# Substitutions in a minibinder against guanylate kinase

The target is guanylate kinase from Latilactobacillus sakei subsp. sakei.

Target sequence: MSNRGMLIVLSGPSGVGKGTVRQAMLEDEFRDFHYSVSMTTRKPRPGEQDGVDYYFVSKEEFEQEIANDGMLEYAQYVDNYYGTPMKYVNQTLESGRDVLLEIEVQGAMQVREKCPDGVFIFLTPPDLLELRNRIQKRGTDDQATIDKRMQKAADEIRMMENYDYAVVNDEIPNAVQRIEKIIESEHLRVPRVIDQYKKMIGE

Starting minibinder: MSERLQKVRKQYIANSAIYLDETGLDVTDEQWEAHEAAVDAFLDNADSLSDEEIQARAKELLADLVGEYRESRNRKR

This is the structural model for those sequences.
Amino acid sequence: MSNRGMLIVLSGPSGVGKGTVRQAMLEDEFRDFHYSVSMTTRKPRPGEQDGVDYYFVSKEEFEQEIANDGMLEYAQYVDNYYGTPMKYVNQTLESGRDVLLEIEVQGAMQVREKCPDGVFIFLTPPDLLELRNRIQKRGTDDQATIDKRMQKAADEIRMMENYDYAVVNDEIPNAVQRIEKIIESEHLRVPRVIDQYKKMIGE
Amino acid sequence: MSERLQKVRKQYIANSAIYLDETGLDVTDEQWEAHEAAVDAFLDNADSLSDEEIQARAKELLADLVGEYRESRNRKR
Repeated sequence: MSNRGMLIVLSGPSGVGKGTVRQAMLEDEFRDFHYSVSMTTRKPRPGEQDGVDYYFVSKEEFEQEIANDGMLEYAQYVDNYYGTPMKYVNQTLESGRDVLLEIEVQGAMQVREKCPDGVFIFLTPPDLLELRNRIQKRGTDDQATIDKRMQKAADEIRMMENYDYAVVNDEIPNAVQRIEKIIESEHLRVPRVIDQYKKMIGE
Repeated sequence: MSERLQKVRKQYIANSAIYLDETGLDVTDEQWEAHEAAVDAFLDNADSLSDEEIQARAKELLADLVGEYRESRNRKR
């Protein structure tokens, strides 16, 4: 019996280590997550291939997808659009494969509007001193700037109430293990499995 | 690297860190270190360039970092 895959959304404040946790999950081979190739209006760099690294499109094509409500999420960075097309995510989920989407807090709220059935996981720092140390590491020594970044992180942590799970990132392997347990448990929820058992008994 | 370019480097690195924080892009330490190395490689040969040329290249390098981050979100290594 096969079930529809789940969209797993990993979010959290800037500096918490979302990218590192996501990379460790993909390398752990715990589950065969399928990636959804993103769209961008950025020109390809040498060695990048259309349909592999990105779907490289014009600004006009991207804006048409926005107007047609075809994007799960999108944002503009350094004058270029980036986004995740809804149809590719849906195709993957319908094939029974999970999609892991690591994204900042604002983008996660876009995704929740479009896919309320996703599993929304908020990654938290073990304490604010550790978060402050991470922020200071990247070439800023101005205390007022660090304080502003810490205030932004606190505001993002307040957004946790919009998520399904909170996971502390005390050590990368521990955070990964906790998230993997959540994913295993979500696949067992009765609303996700009941249709296959109804089919088994002829209903 | 000249004193002029050392000052440019310091300001650019700080500004790109702020940009990543404001946009919520949580690049890995590996991605950040590679970005710093790319900035250093460019600036080592940039003494003859105008400030405008340096700023244009710096914007391209930040766009490259953002693109690598967004591509890597869903990709096995």

All structures and binding outcomes here are computed predictions, not measurements.

## The first helix, its adjoining loop and the target's Val78

The binder's loop residue Asp26 lies against the target's Gly17 and Lys18, hydrogen bonding to their backbone and forming a salt bridge with Lys18. With D26E, would you expect a stronger or weaker binder?

Far weaker, by prediction, so the starting design remains the running best. The variant has no reliable modelled placement. Glutamate keeps the charge, so its extra methylene probably pushes the carboxylate out of a closely fitted site.

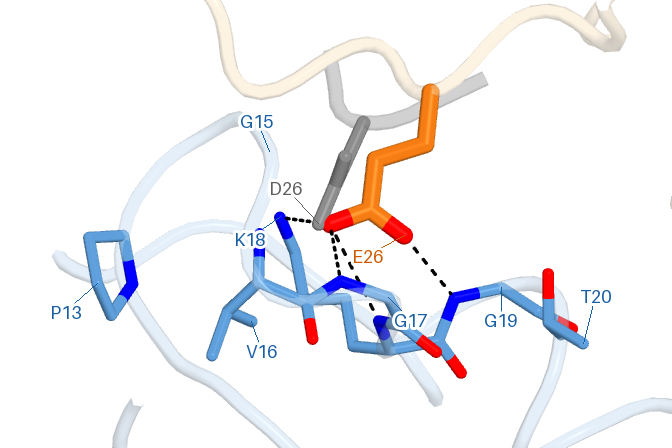
D26E beside target residues Gly15 to Thr20, with the old side chain gray, the new one orange and the target's residues blue. Here and below, any dashes link polar atoms that lie close in one sampled model; some don't hold up in repeat predictions, and the text doesn't count them.

The binder's Tyr12, in helix 1, has no consistent target contact, while Ala63, in helix 3, rests on the target's Val78. What do Y12F and A63G together do to the interaction?

Nothing notable; the predicted interaction holds, and neither is kept. Phe12 also lacks a partner, Gly63 only grazes the target's Val78 and Tyr82, and the binder's Asp29 loses its salt bridge to the target's Lys137. That bridge and the alanine methyl both seem dispensable.

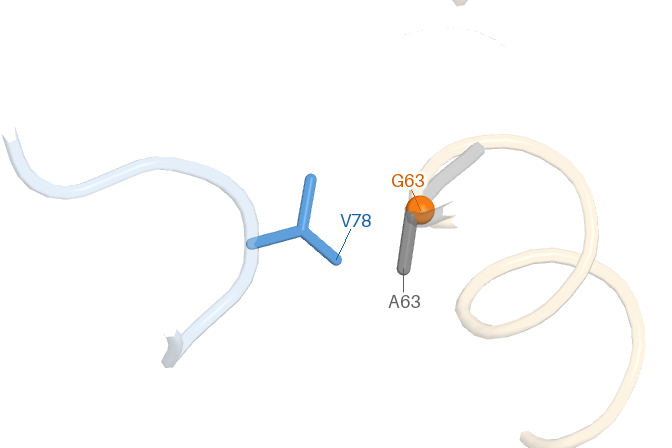
A63G next to the target's Val78.

In helix 1, the binder's Glu22 just brushes the target's Lys152. If the running best acquired E22F, which way would binding move?

Sharply downward in the prediction, so Glu22 stays. No dependable bound arrangement emerges, and the faint original contact does not explain so large a loss. An aromatic ring may be hard to accommodate where an acid sits near a lysine.

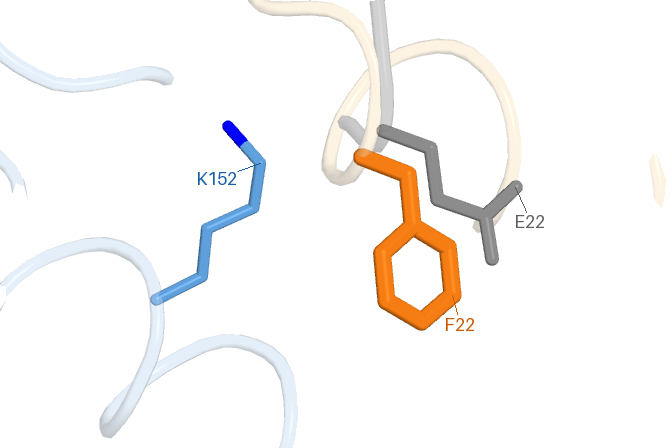
E22F laid onto the earlier design's pose, near the target's Lys152.

The binder's Tyr19 leans on the target's Val78 and hydrogen bonds to its backbone. In helix 3, Glu71 touches the target's Tyr54 and like-charged Asp53, with a backbone hydrogen bond to Tyr54. Would Y19S with E71F make a stronger or weaker binder?

Weaker, as computed, and both are dropped. The new contacts are uncertain because the design cannot be placed reliably. Serine is probably too short to replace tyrosine against Val78, though either substitution could be responsible.

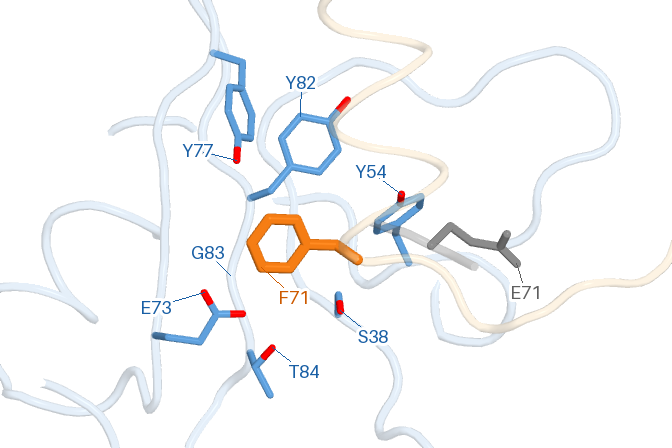
E71F, with target residues including Tyr54, Glu73, Tyr77 and Tyr82.

## The third helix

The binder's Arg70 lies against the target's Tyr54 and Tyr82 and forms a salt bridge with the target's Glu73. What does R70F do to the interaction?

It tightens the predicted interaction, and this design becomes the running best. Phe70 gives up the salt bridge but keeps both tyrosine contacts and also reaches the target's Tyr77. A ring probably fills this aromatic pocket better than a flexible, charged chain does.

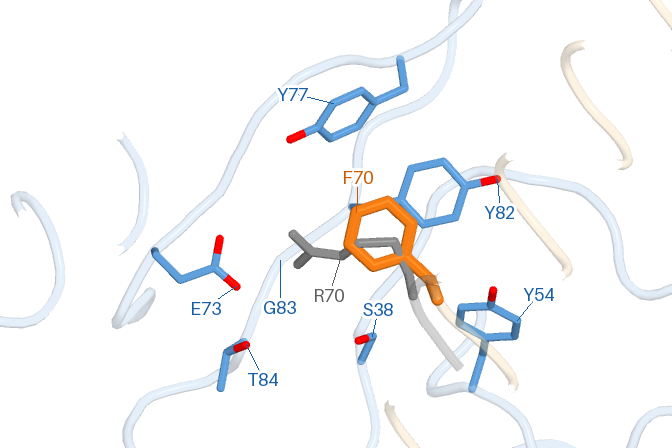
R70F among the target's Tyr54, Glu73, Tyr77 and Tyr82.

In this running best, Ser72 hydrogen bonds through its backbone to the target's Arg22. Suppose the binder acquires S72N: where would binding go?

Probably nowhere; the prediction stays flat, and serine is retained. Asn72 makes only glancing contact with Arg22, which suggests that the backbone bond alone contributes little in this design.

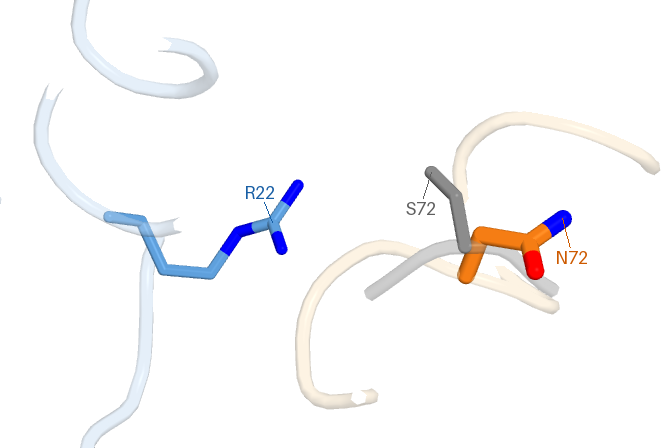
S72N beside the target's Arg22.

## The first helix and the target's Arg149

The binder's Asp21 rests against the target's Arg149 in a salt bridge, and its backbone hydrogen bonds to the target's Ser14. Would you call the D21A design a stronger or weaker binder?

Neither; its predicted binding is comparable, and it is set aside. Ala21 still touches Arg149. Elsewhere, the binder's Asp26 gains contact with Ser14, while its Tyr69 loses packing against the target's Glu102 and its Arg73 loses a hydrogen bond to the target's Thr84. The salt bridge appears to add little, perhaps because water competes for both charges.

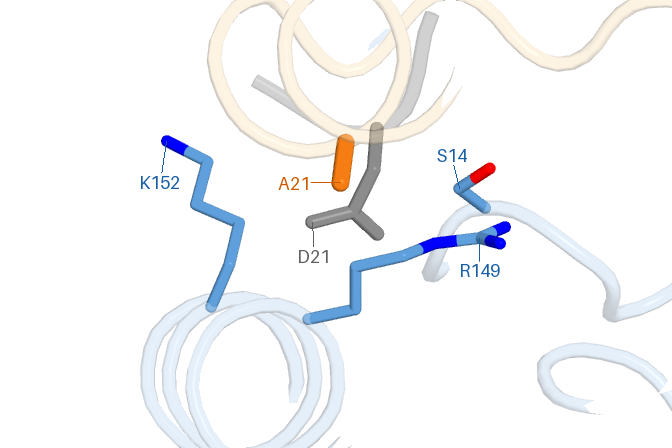
D21A with the target's Ser14, Arg149 and Lys152.

The binder's Ala17 only skims the target's Arg149, while Tyr19 holds the target's Val78 through packing and a hydrogen bond. What do A17R and Y19L do to the interaction?

They loosen it greatly in the prediction, and neither is carried forward. The modelled complex is too uncertain to read contacts from. Leucine, like serine earlier, cannot reproduce tyrosine's ring and far-reaching hydroxyl, and Arg17 may also repel Arg149. Neither design tests the loss of Tyr19 alone.

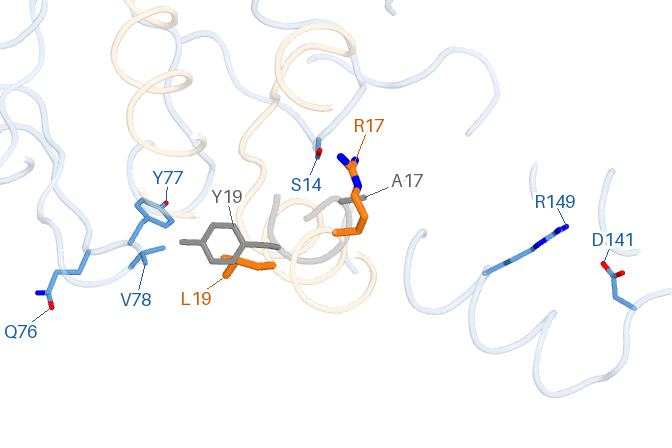
Y19L and A17R, with target residues including Tyr77, Val78 and Arg149.

The binder's Asp21 still pairs with the target's Arg149 and bonds to its Ser14. If the running best took on D21L, in which direction would binding move?

Most likely in neither; computed binding is about level, so Asp21 stays. Leu21 makes backbone hydrogen bonds to Ser14 and Arg149 and nestles against the target's Ile135 and Arg149. Since alanine is tolerated too, the position seems fairly indifferent to size and to losing its charge.

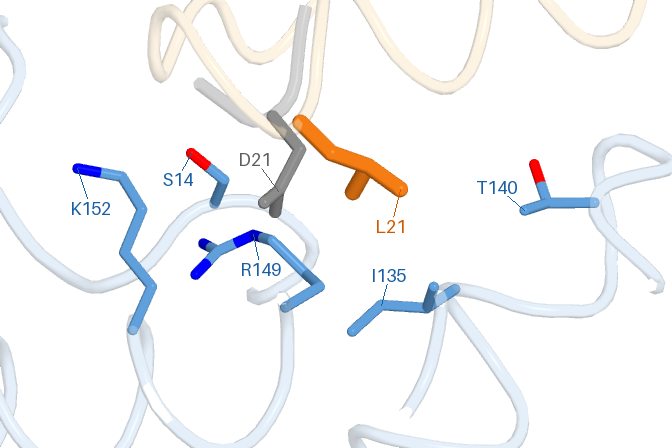
D21L near the target's Ser14, Ile135 and Arg149.

## Around the binder's C-terminal end

In helix 1, the binder's Leu20 lightly touches the target's Ser14 and Arg138. In the tail, Arg75 lies on the target's Tyr35 and forms a salt bridge with its Asp53. Would L20M with R75P give a stronger or weaker binder?

Stronger, by prediction, and both join the running best. Met20 merely grazes Ser14, and Pro75 keeps the Tyr35 contact without the salt bridge. The binder's Ser72 gains a side-chain hydrogen bond to the target's Arg22, while its Arg73 loses the bond to the target's Thr84. Proline may steady the tail by restricting its backbone, but the credit cannot be assigned to either substitution.

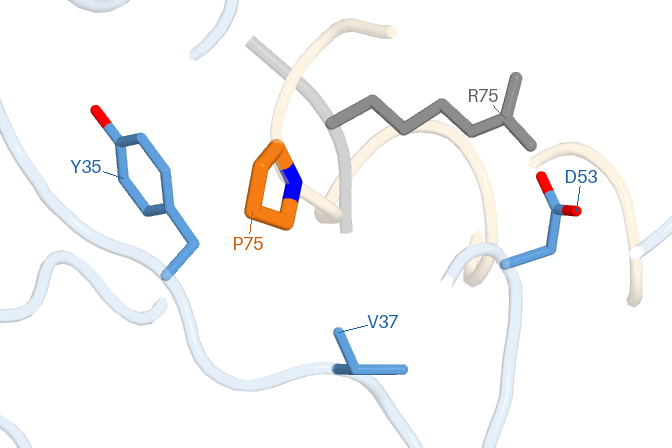
R75P beside the target's Tyr35, Val37 and Asp53.

Next along the binder's tail, Lys76 has no lasting contact with the target in the running best. What does K76L do to the interaction?

Little; the modelled interaction holds, and lysine remains. Leu76 finds no steady partner either, so this side chain probably spends most of its time in solvent.

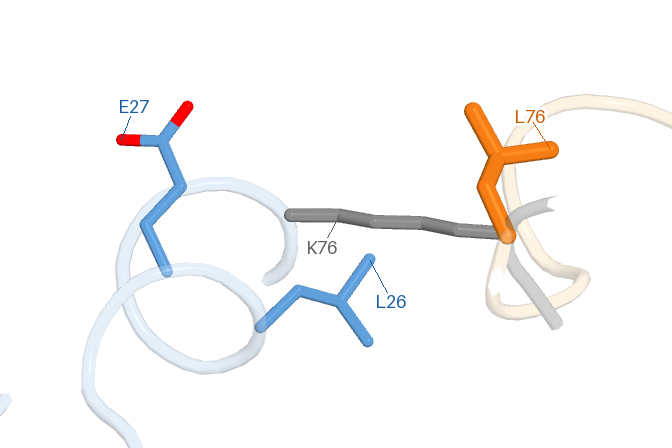
K76L with the target's Leu26 and Glu27.

The binder's Ser72 now hydrogen bonds to the target's Arg22 through both backbone and side chain. Were the running best to acquire S72Q, which way would binding go?

Downward, the prediction says, so serine stays. Gln72 keeps only the backbone bond. The binder's Ile18 and Glu22 gain contacts with the target's Arg149 and Lys152, respectively, but its Asp26 and Tyr69 lose packing. Losing serine's side-chain bond is a plausible cause, and would explain why asparagine is tolerated in the earlier design, which lacks that bond.

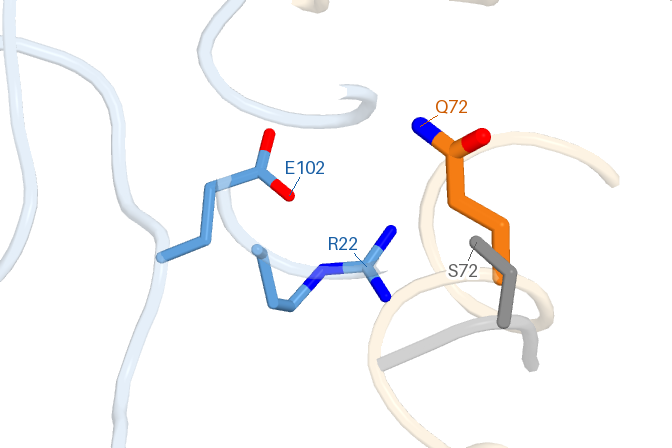
S72Q near the target's Arg22 and Glu102.

At the end of helix 3, the binder's Arg73 touches the target's Arg22, forms a salt bridge with its Glu73 and hydrogen bonds to the backbone of its Glu102. Would R73T leave a stronger or weaker binder?

Much weaker, as modelled, and arginine is retained. Thr73 only brushes the target's Arg22, Tyr35, Ser36 and Ser38. Short and uncharged, threonine apparently cannot reach or satisfy the partners of the guanidinium group.

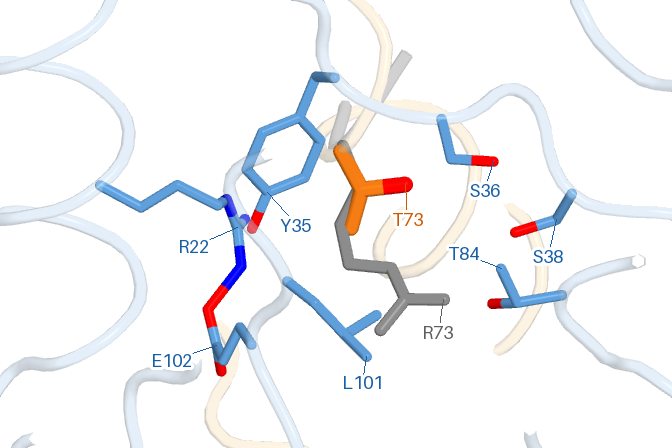
R73T, with target residues including Arg22, Tyr35, Ser38 and Glu102.

The binder's Ile13, in helix 1, skims the target's Arg138, and Ser72 remains bonded to the target's Arg22. What do I13M and S72E do to the interaction?

They are predicted to loosen it, and both are discarded. Met13 has no regular contact, and Glu72 keeps just the backbone bond, forming no salt bridge with Arg22. Contacts also shift around the binder's Asp21, Asp26 and Arg73. The resemblance to glutamine points toward the lost serine hydroxyl, although Met13 may contribute.

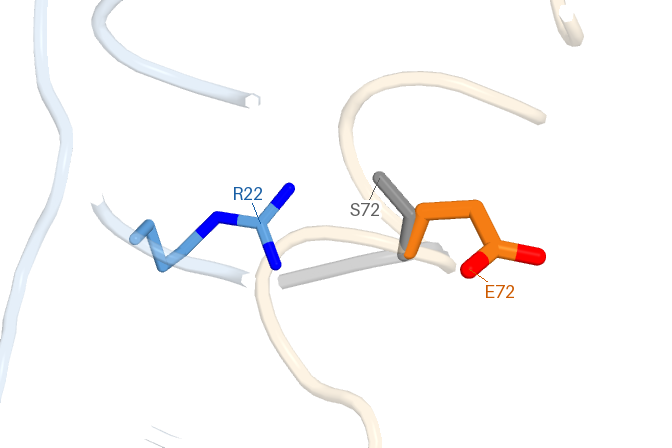
S72E next to the target's Arg22.

The binder's Glu71 forms a salt bridge with the target's Arg45, sits near its Glu48 and Asp53, and meets its Tyr54 through packing and a backbone hydrogen bond. If the running best acquired E71K, where would binding move?

Upward, according to the prediction, making this the new running best. Lys71 preserves the Tyr54 contacts, lies against Glu48 and Asp53, and forms a salt bridge with Glu48. Turning repulsion into attraction probably outweighs both the lost Arg45 pairing and the new proximity of the binder's Glu68 to like-charged Glu48.

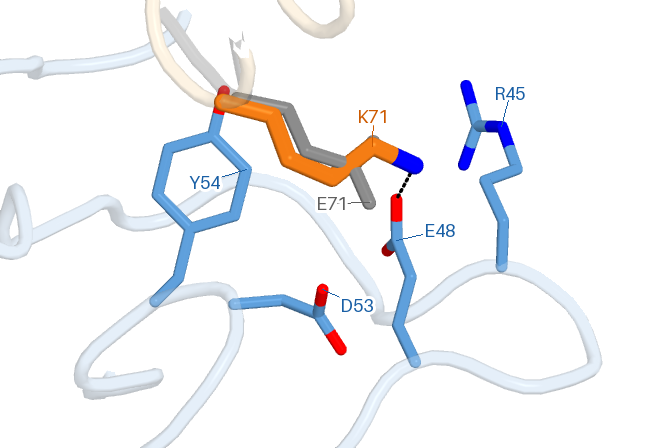
E71K among the target's Arg45, Glu48, Asp53 and Tyr54.

## Beside the target's Ser14 and Arg45

The binder's Asp21 contacts the target's Ser14 and pairs with its Arg149, while Glu60, in helix 3, scarcely reaches the target's Arg45. Would D21H with E60S produce a stronger or weaker binder?

Neither; expected binding is much as before, and the running best stands. His21 touches the target's Ser14, Ile135 and Arg149, keeps the backbone bond to Ser14 and hydrogen bonds to the Arg149 backbone. Ser60 has no steady partner, and the binder's Glu22 settles against the target's Lys152. Position 21 again seems to accept varied chemistry.

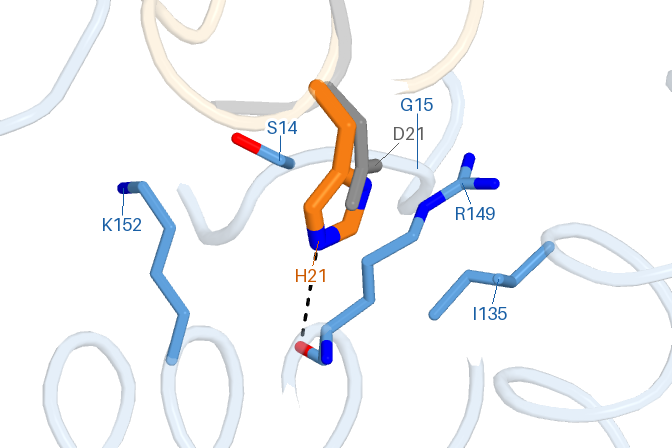
D21H with the target's Ser14, Ile135, Arg149 and Lys152.

## The interface as a whole

The overall best design carries L20M, R70F, E71K and R75P. It is predicted to bind far better than the start, with a confidently modelled interface.

Final minibinder: MSERLQKVRKQYIANSAIYMDETGLDVTDEQWEAHEAAVDAFLDNADSLSDEEIQARAKELLADLVGEYFKSRNPKR

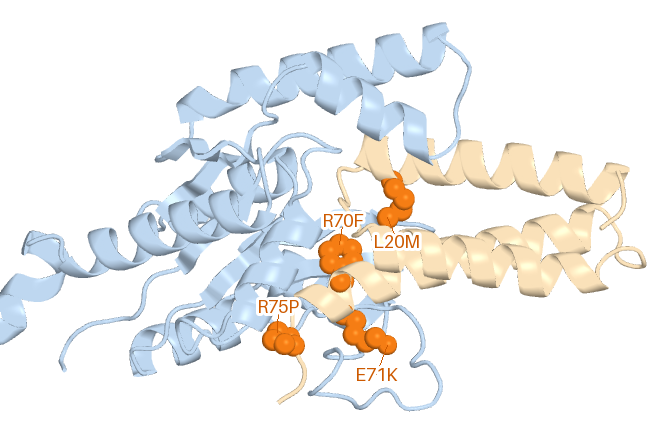
The whole final complex, with the target pale blue, the binder pale orange and side chains that differ from the start as orange spheres.

The predictions favor a binder with a short acid, Asp26, against the target's Gly17 and Lys18, and a long cation, Arg73, reaching the target's Glu73 and Glu102. They also favor an aromatic ring at binder position 70 among the target's tyrosines, a positive side chain at 71 beside its acidic loop, and a small hydroxyl at 72 for its Arg22. The binder's Tyr19 and its combination of Met20 and Pro75 look worth keeping, though that evidence comes from paired substitutions.

Binder positions 21 and 76 tolerate the changes tried, as do 12, 60 and 63 within paired substitutions. The predictions argue against lengthening Asp26, shortening Arg73 to threonine, putting phenylalanine at 22, or enlarging Ser72 when its hydroxyl is engaged.